Designing a minibinder against citrate lyase ACP

A phenylalanine on a helix of the target, citrate lyase ACP from a Spirochaetota bacterium, lay beneath a cluster of hydrophobic side chains from a 74-residue minibinder. All structures and outcomes described here were computed, not measured.

Target sequence: MVEEPGFLLFPAWSCSVMEVSAGFMTKQDALVRFSDENCTLQLEVRSSVSGLFGKAVRKAAGEELSRLNVINGRVWIEDNHALDFVIRARIQAVVMEMREAGCKV

Starting binder: MSVKEQFEAFFSFIRDMVKQQKKGIKKRDFLIIIKVFKDYWKEQMEEEGEDLEEYSKEIEEELEELMKLVEKIN

Predicted structure:
């Protein structure tokens, strides 16, 4: 006879650590991932075109995160020549999804 | 990059995404990109409205068409 294992669900509604993403690594897009880690906001940018473009991506993402009042968590951006509006839109997408899931970010 | 060039890049980007129906594309992500561009367009109309007025109707019509296409995404 096989008995089902008992298991207990504890704080199932807690958003202690969660990751969401928006975008793709295709041409002129960027893959943005956002984790609600309990840490001061960390922003990591990897661009297929190093140098000046990576700085522009970091600036756009940082400004958008600031406008959205994001002060905690980890954001990872993998850029493939994304324009400014794309970077800002992908940032908005992950922040909104994280907040809709009930995570405090 | 000029406002006209950004307008063309925006619509080209969105139409490519819609026509190719890339895997995992969320309807919300399309709506957000459109909103980001509409906010940018509003700011540009405040700065250069006279120079951009001839494109205003075309832009609004293109945005309406994009919204209809996006509404069909699951």
């Amino acid at each position: 006879m096989v008995e089902e294992p008992g298991f207990l669900l504890f704080p199932a509604w807690s958003c202690s650590v969660m990751e969401v993403s928006a975008g793709f690594m295709t041409k002129q897009d960027a893959l943005v991932r956002f984790s609600d880690e309990n840490c001061t906001l960390q922003l990591e940018v990897r661009s297929s075109v190093s140098g000046l473009f990576g700085k522009a991506v970091r600036k756009a993402a940082g400004e958008e995160l600031s406008r959205l009042n994001v002060i905690n968590g980890r954001v990872w951006i993998e850029d493939n020549h994304a324009l400014d509006f794309v970077i800002r839109a992908r940032i908005q997408a992950v922040v909104m999804e994280m907040r809709e899931a009930g995570c405090k970010v | 990059m000029s406002v006209k060039e950004q307008f063309e890049a925006f619509f080209s980007f969105i139409r490519d995404m819609v026509k190719q129906q890339k895997k995992g594309i969320k309807k919300r992500d399309f709506l957000i990109i459109i909103k980001v561009f509409k906010d940018y367009w509003k700011e540009q109309m405040e700065e250069e409205g006279e120079d951009l007025e001839e494109y205003s109707k075309e832009i609004e019509e293109e945005l309406e068409e994009l919204m209809k296409l996006v509404e069909k995404i699951n």

That phenylalanine was target F85. The binder's first helix reached it with F10 and F13, and its second laid I32, I33 and V36 along the target helix from F85 to M96. Nearby, binder K26, R28 and D29 formed salt bridges with target E97, E100 and R90, respectively. Each mutant was built on and compared with the best design so far, called the reference. All replacements were in the binder.

The first mutant, V36->L, lengthened a second-helix valine that rested on target F85 and A89. Once it was introduced, the predicted interaction persisted about unaltered, and the reference stayed. Leucine touched target R88 and A89, apparently trading one nonpolar contact for another of similar worth.

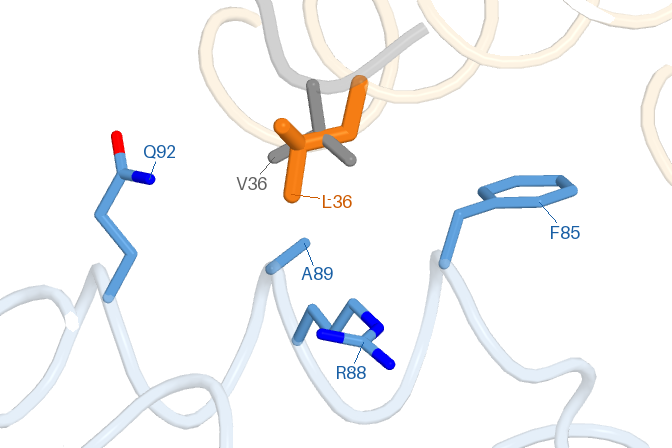
V36->L beside target F85, R88, A89 and Q92, with the old side chain gray, the new one orange and target residues blue. In every panel, a dashed line is a polar contact in that particular model; a bond that most other predictions lack is treated as absent in the text.

R28->I/D29->N removed the second helix's charged partners for target E100 and R90. With this pair, the target was expected to be held far more weakly. I28 lay against target M96, while N29 only grazed R90 and A93. Losing both salt bridges was a plausible cause, though their shares could not be separated.

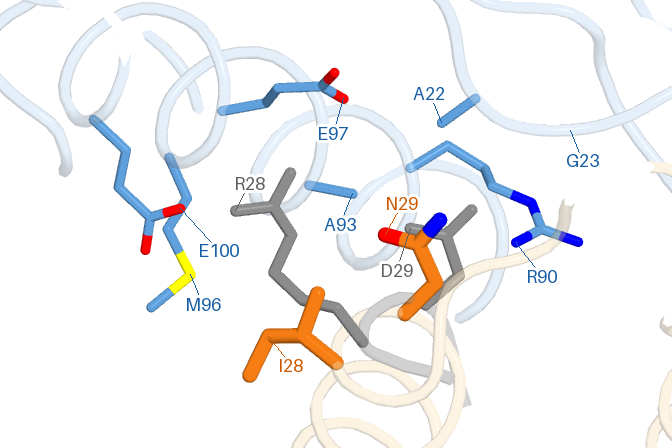
R28->I/D29->N near target R90, A93, M96 and E100.

V36->H put a polar ring in place of the valine on target F85 and A89. Per the model, it probably enhanced recognition, and this mutant became the reference. Histidine kept both contacts, added target R88 and hydrogen-bonded to Q92. Binder Y40 also settled on F85 as I33 left it. Since leucine had reached R88 without benefit, the hydrogen bond was the likelier source of the gain.

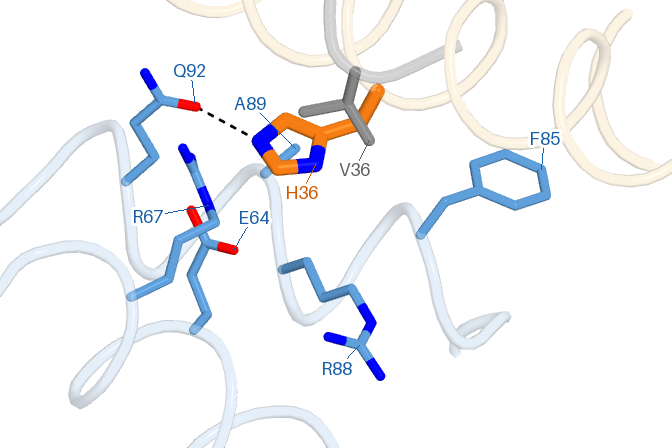
V36->H beside target F85, R88, A89 and Q92.

R28->K exchanged the arginine that now lay on target M96 and paired with E100. Under this variant, the modelled interaction was essentially unaffected, and arginine was retained. Lysine kept the salt bridge but left M96, suggesting that either long, positive side chain would serve.

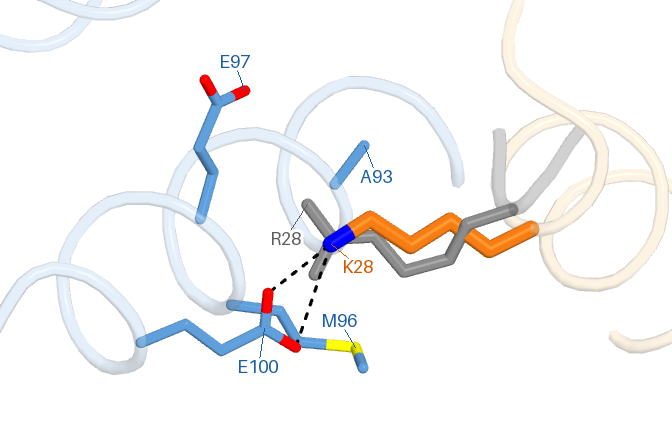
R28->K near target M96 and E100.

M17->Y/I33->L changed a first-helix methionine that only brushed target D29 and R90, and a second-helix isoleucine on target A89. Once both were introduced, the predicted interaction strengthened, and they were carried into a new reference. Y17 packed against target F24 and R90 and hydrogen-bonded to R90, while L33 spanned V86, A89 and R90. Binder K26 also gained a hydrogen bond to the backbone of target S21. Together the replacements seemed to enclose the arginine, which offers both a nonpolar stem and a polar tip.

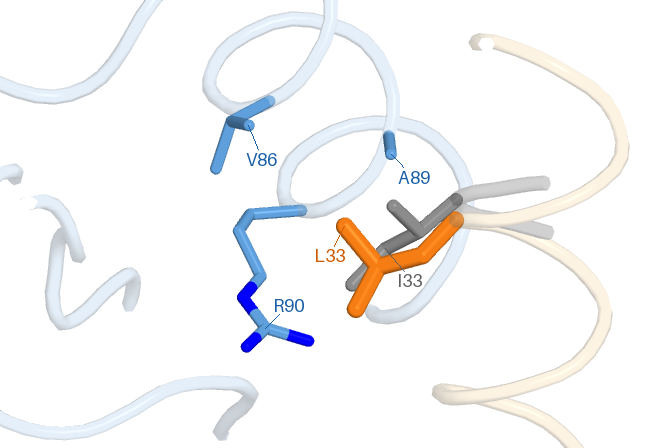
I33->L beside target V86, A89 and R90.

Q20->G/K23->P replaced two residues near the end of the first helix, both lying against the target's loop residue F24. This mutant was expected to hold the target more weakly and was set aside. Neither new residue made a lasting contact, and binder Y17 and L33 no longer packed on R90. Glycine and proline both tend to destabilize helices, so local shape may have suffered along with packing.

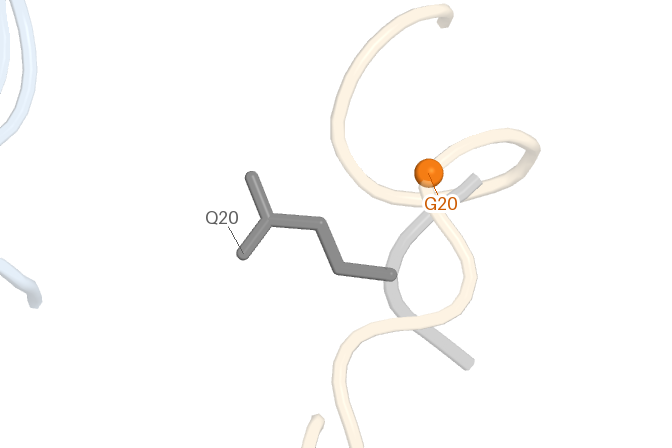
Q20->G, with the old binder laid onto the new pose and no target residue near enough to draw.

F10->L/I25->V shrank a first-helix residue on target F85 and a loop residue on target F24. Per the model, the pair probably impaired recognition severely. Both smaller residues kept their partners, although binder Y17 and L33 lost their packing on R90. The contacts hardly explained so large a drop; reduced burial of the two target rings was one possibility.

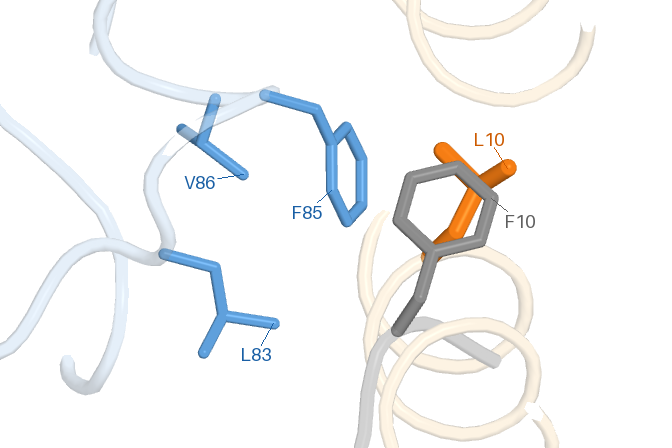
F10->L beside target L83, F85 and V86.

D29->M replaced a binder aspartate that, in this reference, only skirted target S21, A22, R90 and A93. Under this variant, the modelled interaction was strongly disfavoured. Methionine packed on A93, but binder K26 lost its bonds to both S21 and E97, and binder K35 came near the like-charged target R67. The aspartate may have helped organize its polar surroundings despite making little direct contact.

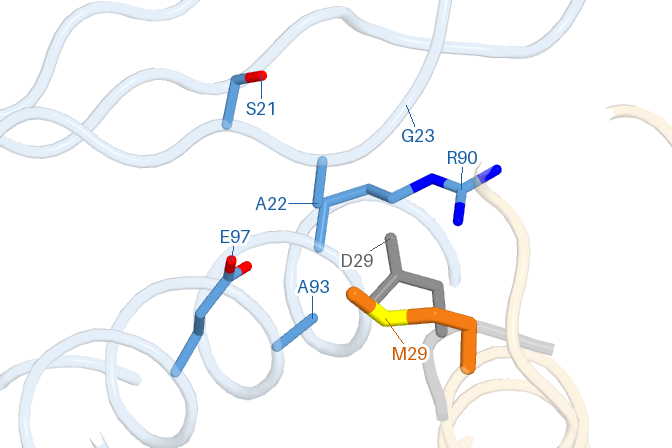
D29->M among target S21, A22, R90, A93 and E97.

Y17->I removed the tyrosine that packed on target F24 and R90 and hydrogen-bonded to the latter. Once isoleucine was introduced, the predicted interaction weakened. It scarcely reached target F24, D29 or R90, and binder L33 also slipped off R90. A short, branched side chain without a hydroxyl seemed unable to bridge this gap.

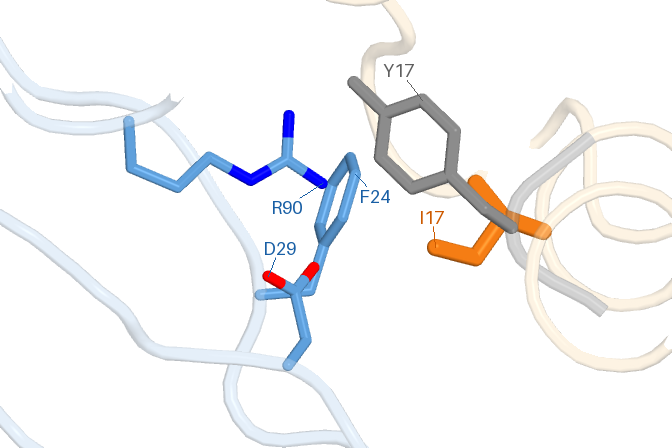
Y17->I near target F24, D29 and R90.

K26->H altered the loop lysine that bonded to the backbone of target S21 and paired with E97. With this replacement, the target was expected to be held far more weakly. Histidine found no stable partner. Being shorter and mostly neutral, it probably could not stand in for a positive group at the end of a flexible chain.

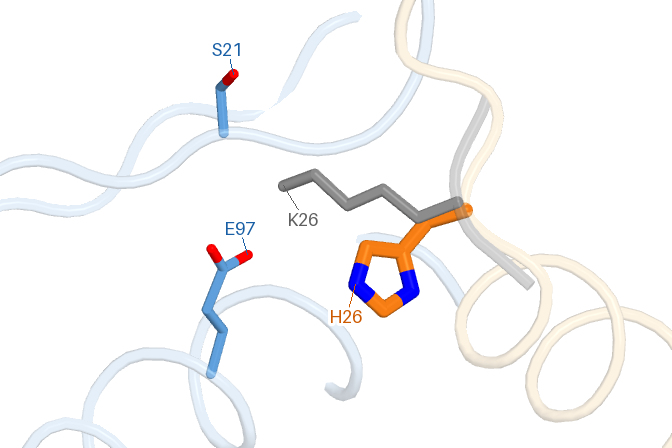
K26->H near target S21 and E97.

Q20->K/H36->V replaced the glutamine on target F24 and the histidine that touched R88 and A89 and bonded to Q92. Per the model, this probably impaired recognition. K20 made no sustained contact, and V36 returned to target F85 and A89 without a hydrogen bond. That agreed with histidine's earlier advantage, although the lysine may also have contributed.

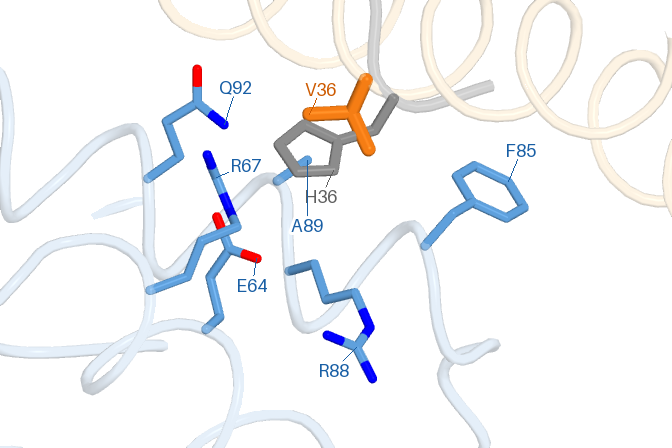
H36->V beside target F85, R88, A89 and Q92.

Q20->W changed only the glutamine against target F24. Under this variant, the modelled interaction was disfavoured. Tryptophan did not settle against the target, and binder F13 and L33 lost contact with V86 and R90, respectively. Two aromatic rings can stack well, but the geometry here apparently suited glutamine better.

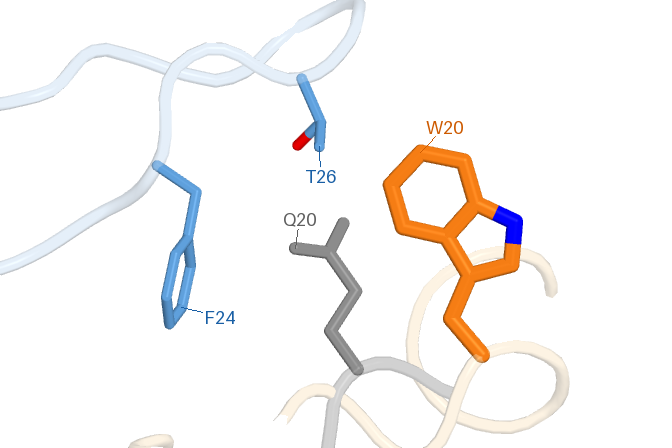
Q20->W near target F24 and T26.

Y17->F removed just the hydroxyl from the tyrosine that lay against target F24 and bonded to R90. Once it was gone, the predicted interaction weakened. The ring stayed on F24 but lost both packing and bonding to R90, and binder L33 left that arginine too. Taken with the isoleucine result, this suggested that the hydroxyl helped secure R90.

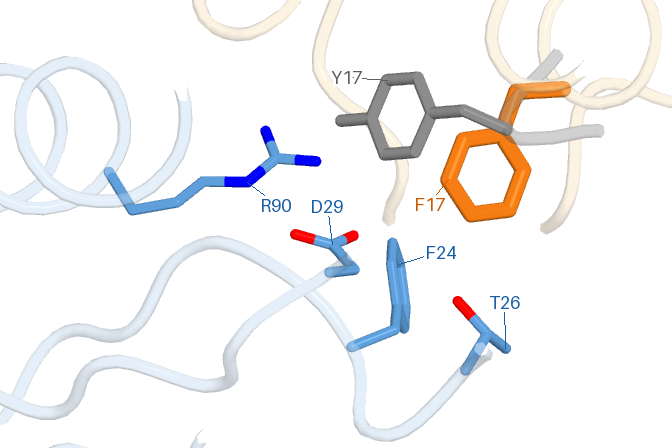
Y17->F near target F24, T26, D29 and R90.

S12->I/R28->Y changed a first-helix serine that grazed target Q28 and the arginine paired with target E100. The target was expected to be held about equally tightly, so the reference stood. I12 had no regular contact, while Y28 lay on target M96. The salt bridge thus appeared dispensable, perhaps because a large ring against methionine made up for it.

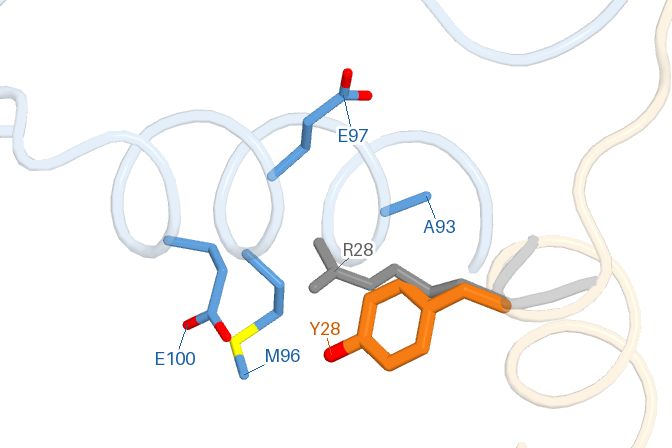
R28->Y near target A93, M96, E97 and E100.

M1->W/D29->Q replaced the binder's first residue, which barely met target L83, and the aspartate loosely placed among target S21, A22, R90 and A93. Per the model, the pair probably impaired recognition. W1 stayed clear of the target. Q29 packed on A22 and A93 and hydrogen-bonded to E97 and the S21 backbone, while binder K26 lost its own bond to S21. The new contacts may have come at the lysine's expense, though the tryptophan's part was unresolved.

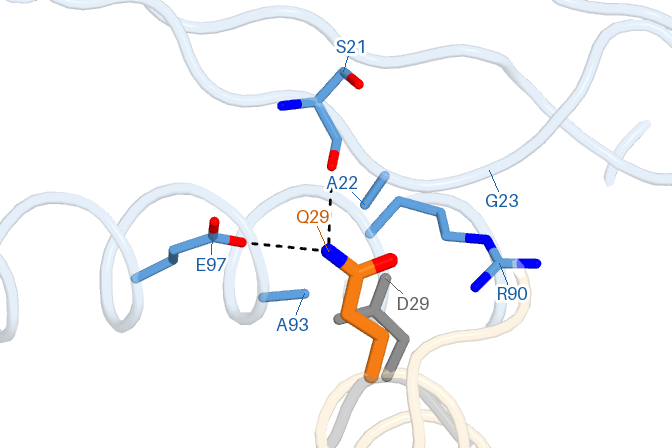
D29->Q among target S21, A22, R90, A93 and E97.

Q6->P/R28->N changed a first-helix glutamine at the edge of target L83 and the arginine that paired with E100. Under this variant, the modelled interaction was disfavoured. P6 made no persistent contact, N28 hardly reached E100, and binder D29 sat near the like-charged target E97. Asparagine supplied neither a salt bridge nor packing on M96, but a proline disturbing the helix could equally have been responsible.

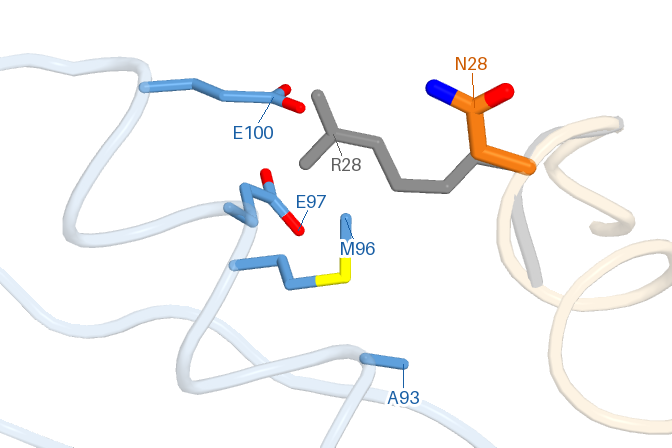
R28->N near target M96, E97 and E100.

F13->Y added a hydroxyl to the first-helix ring that packed on target Q28, D29 and V86. Once it was introduced, the predicted interaction weakened. Y13 hydrogen-bonded to target D29 and R90 but left Q28 and V86, and binder L33 came off R90. The new bonds apparently did not repay the lost packing and the cost of taking polar groups out of water.

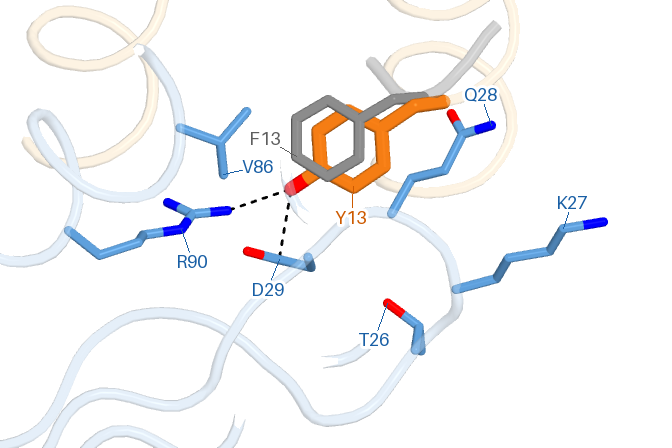
F13->Y among target Q28, D29, V86 and R90.

K26->A/I32->A cut back the lysine bonded to target S21 and E97 and the second-helix isoleucine on target A89, Q92 and A93. With both trimmed, the target was expected to be held far more weakly. A26 lost its partners and A32 reached only A89. Given the histidine result, losing the lysine might have sufficed, so the isoleucine's share remained unknown.

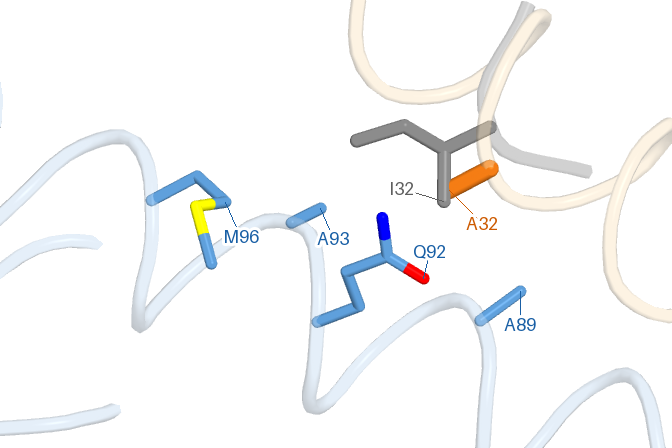
I32->A beside target A89, Q92, A93 and M96.

K23->S/I25->V shortened two residues that lay against target F24, one on the first helix and one in the loop. Per the model, this probably impaired recognition. V25 stayed on the ring, but S23 lost contact, and binder L33 moved from R90 toward F85. Thinner cover of F24 was a reasonable explanation, though neither replacement was tried alone.

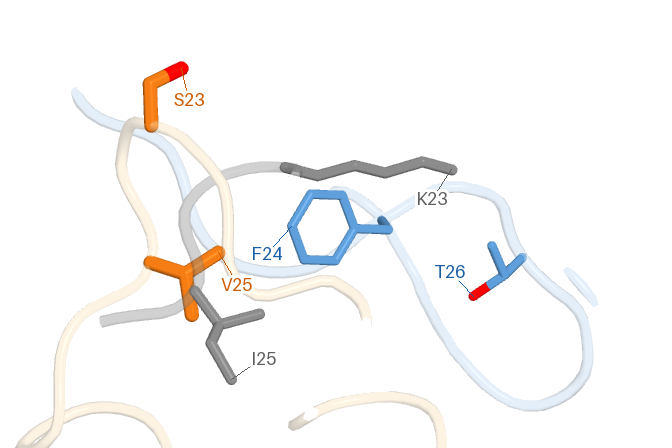
K23->S/I25->V near target F24 and T26.

The best design overall carried M17->Y/I33->L/V36->H. It was predicted to bind far better than the starting binder, with a confidently modelled interface.

Final binder: MSVKEQFEAFFSFIRDYVKQQKKGIKKRDFLILIKHFKDYWKEQMEEEGEDLEEYSKEIEEELEELMKLVEKIN

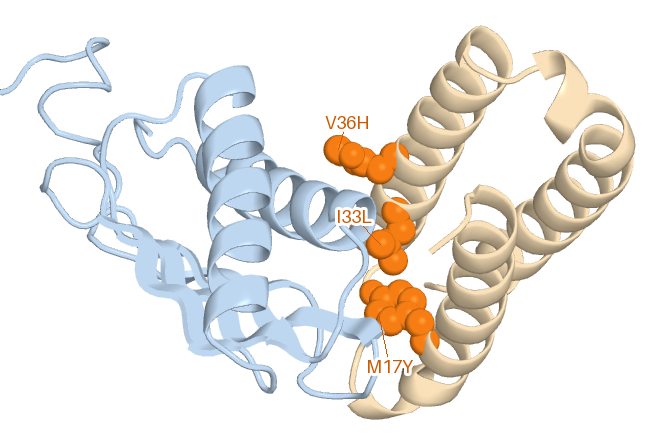
The final complex, with the target pale blue, the binder pale orange and side chains that differ from the start as orange spheres.

Against this target, the predictions favored covering both phenylalanines. Binder F10, F37 and Y40 lay on target F85, while Y17, Q20, K23 and I25 surrounded target F24. Nonpolar F13, I32 and L33 covered the helical face from target V86 to A93. Several of these were changed only in pairs, and F37 and Y40 never, so their individual worth remained uncertain.

The predictions also favored specific polar side chains: tyrosine at binder position 17 for target R90, histidine at 36 for target Q92, and lysine at 26 for target E97 and the S21 backbone. Aspartate remained the preferred residue at binder position 29 despite its sparse final contacts. Position 28 was more tolerant, accepting arginine or lysine toward target E100 or, in a double mutant, tyrosine on M96.

They argued against shortening the side chains around the two target rings, putting proline or glycine in the first helix, and placing tryptophan at binder position 20 or tyrosine at 13. Extra hydrogen bonds alone did not ensure better predicted binding; the favored designs gained them while keeping the neighbouring packing largely intact.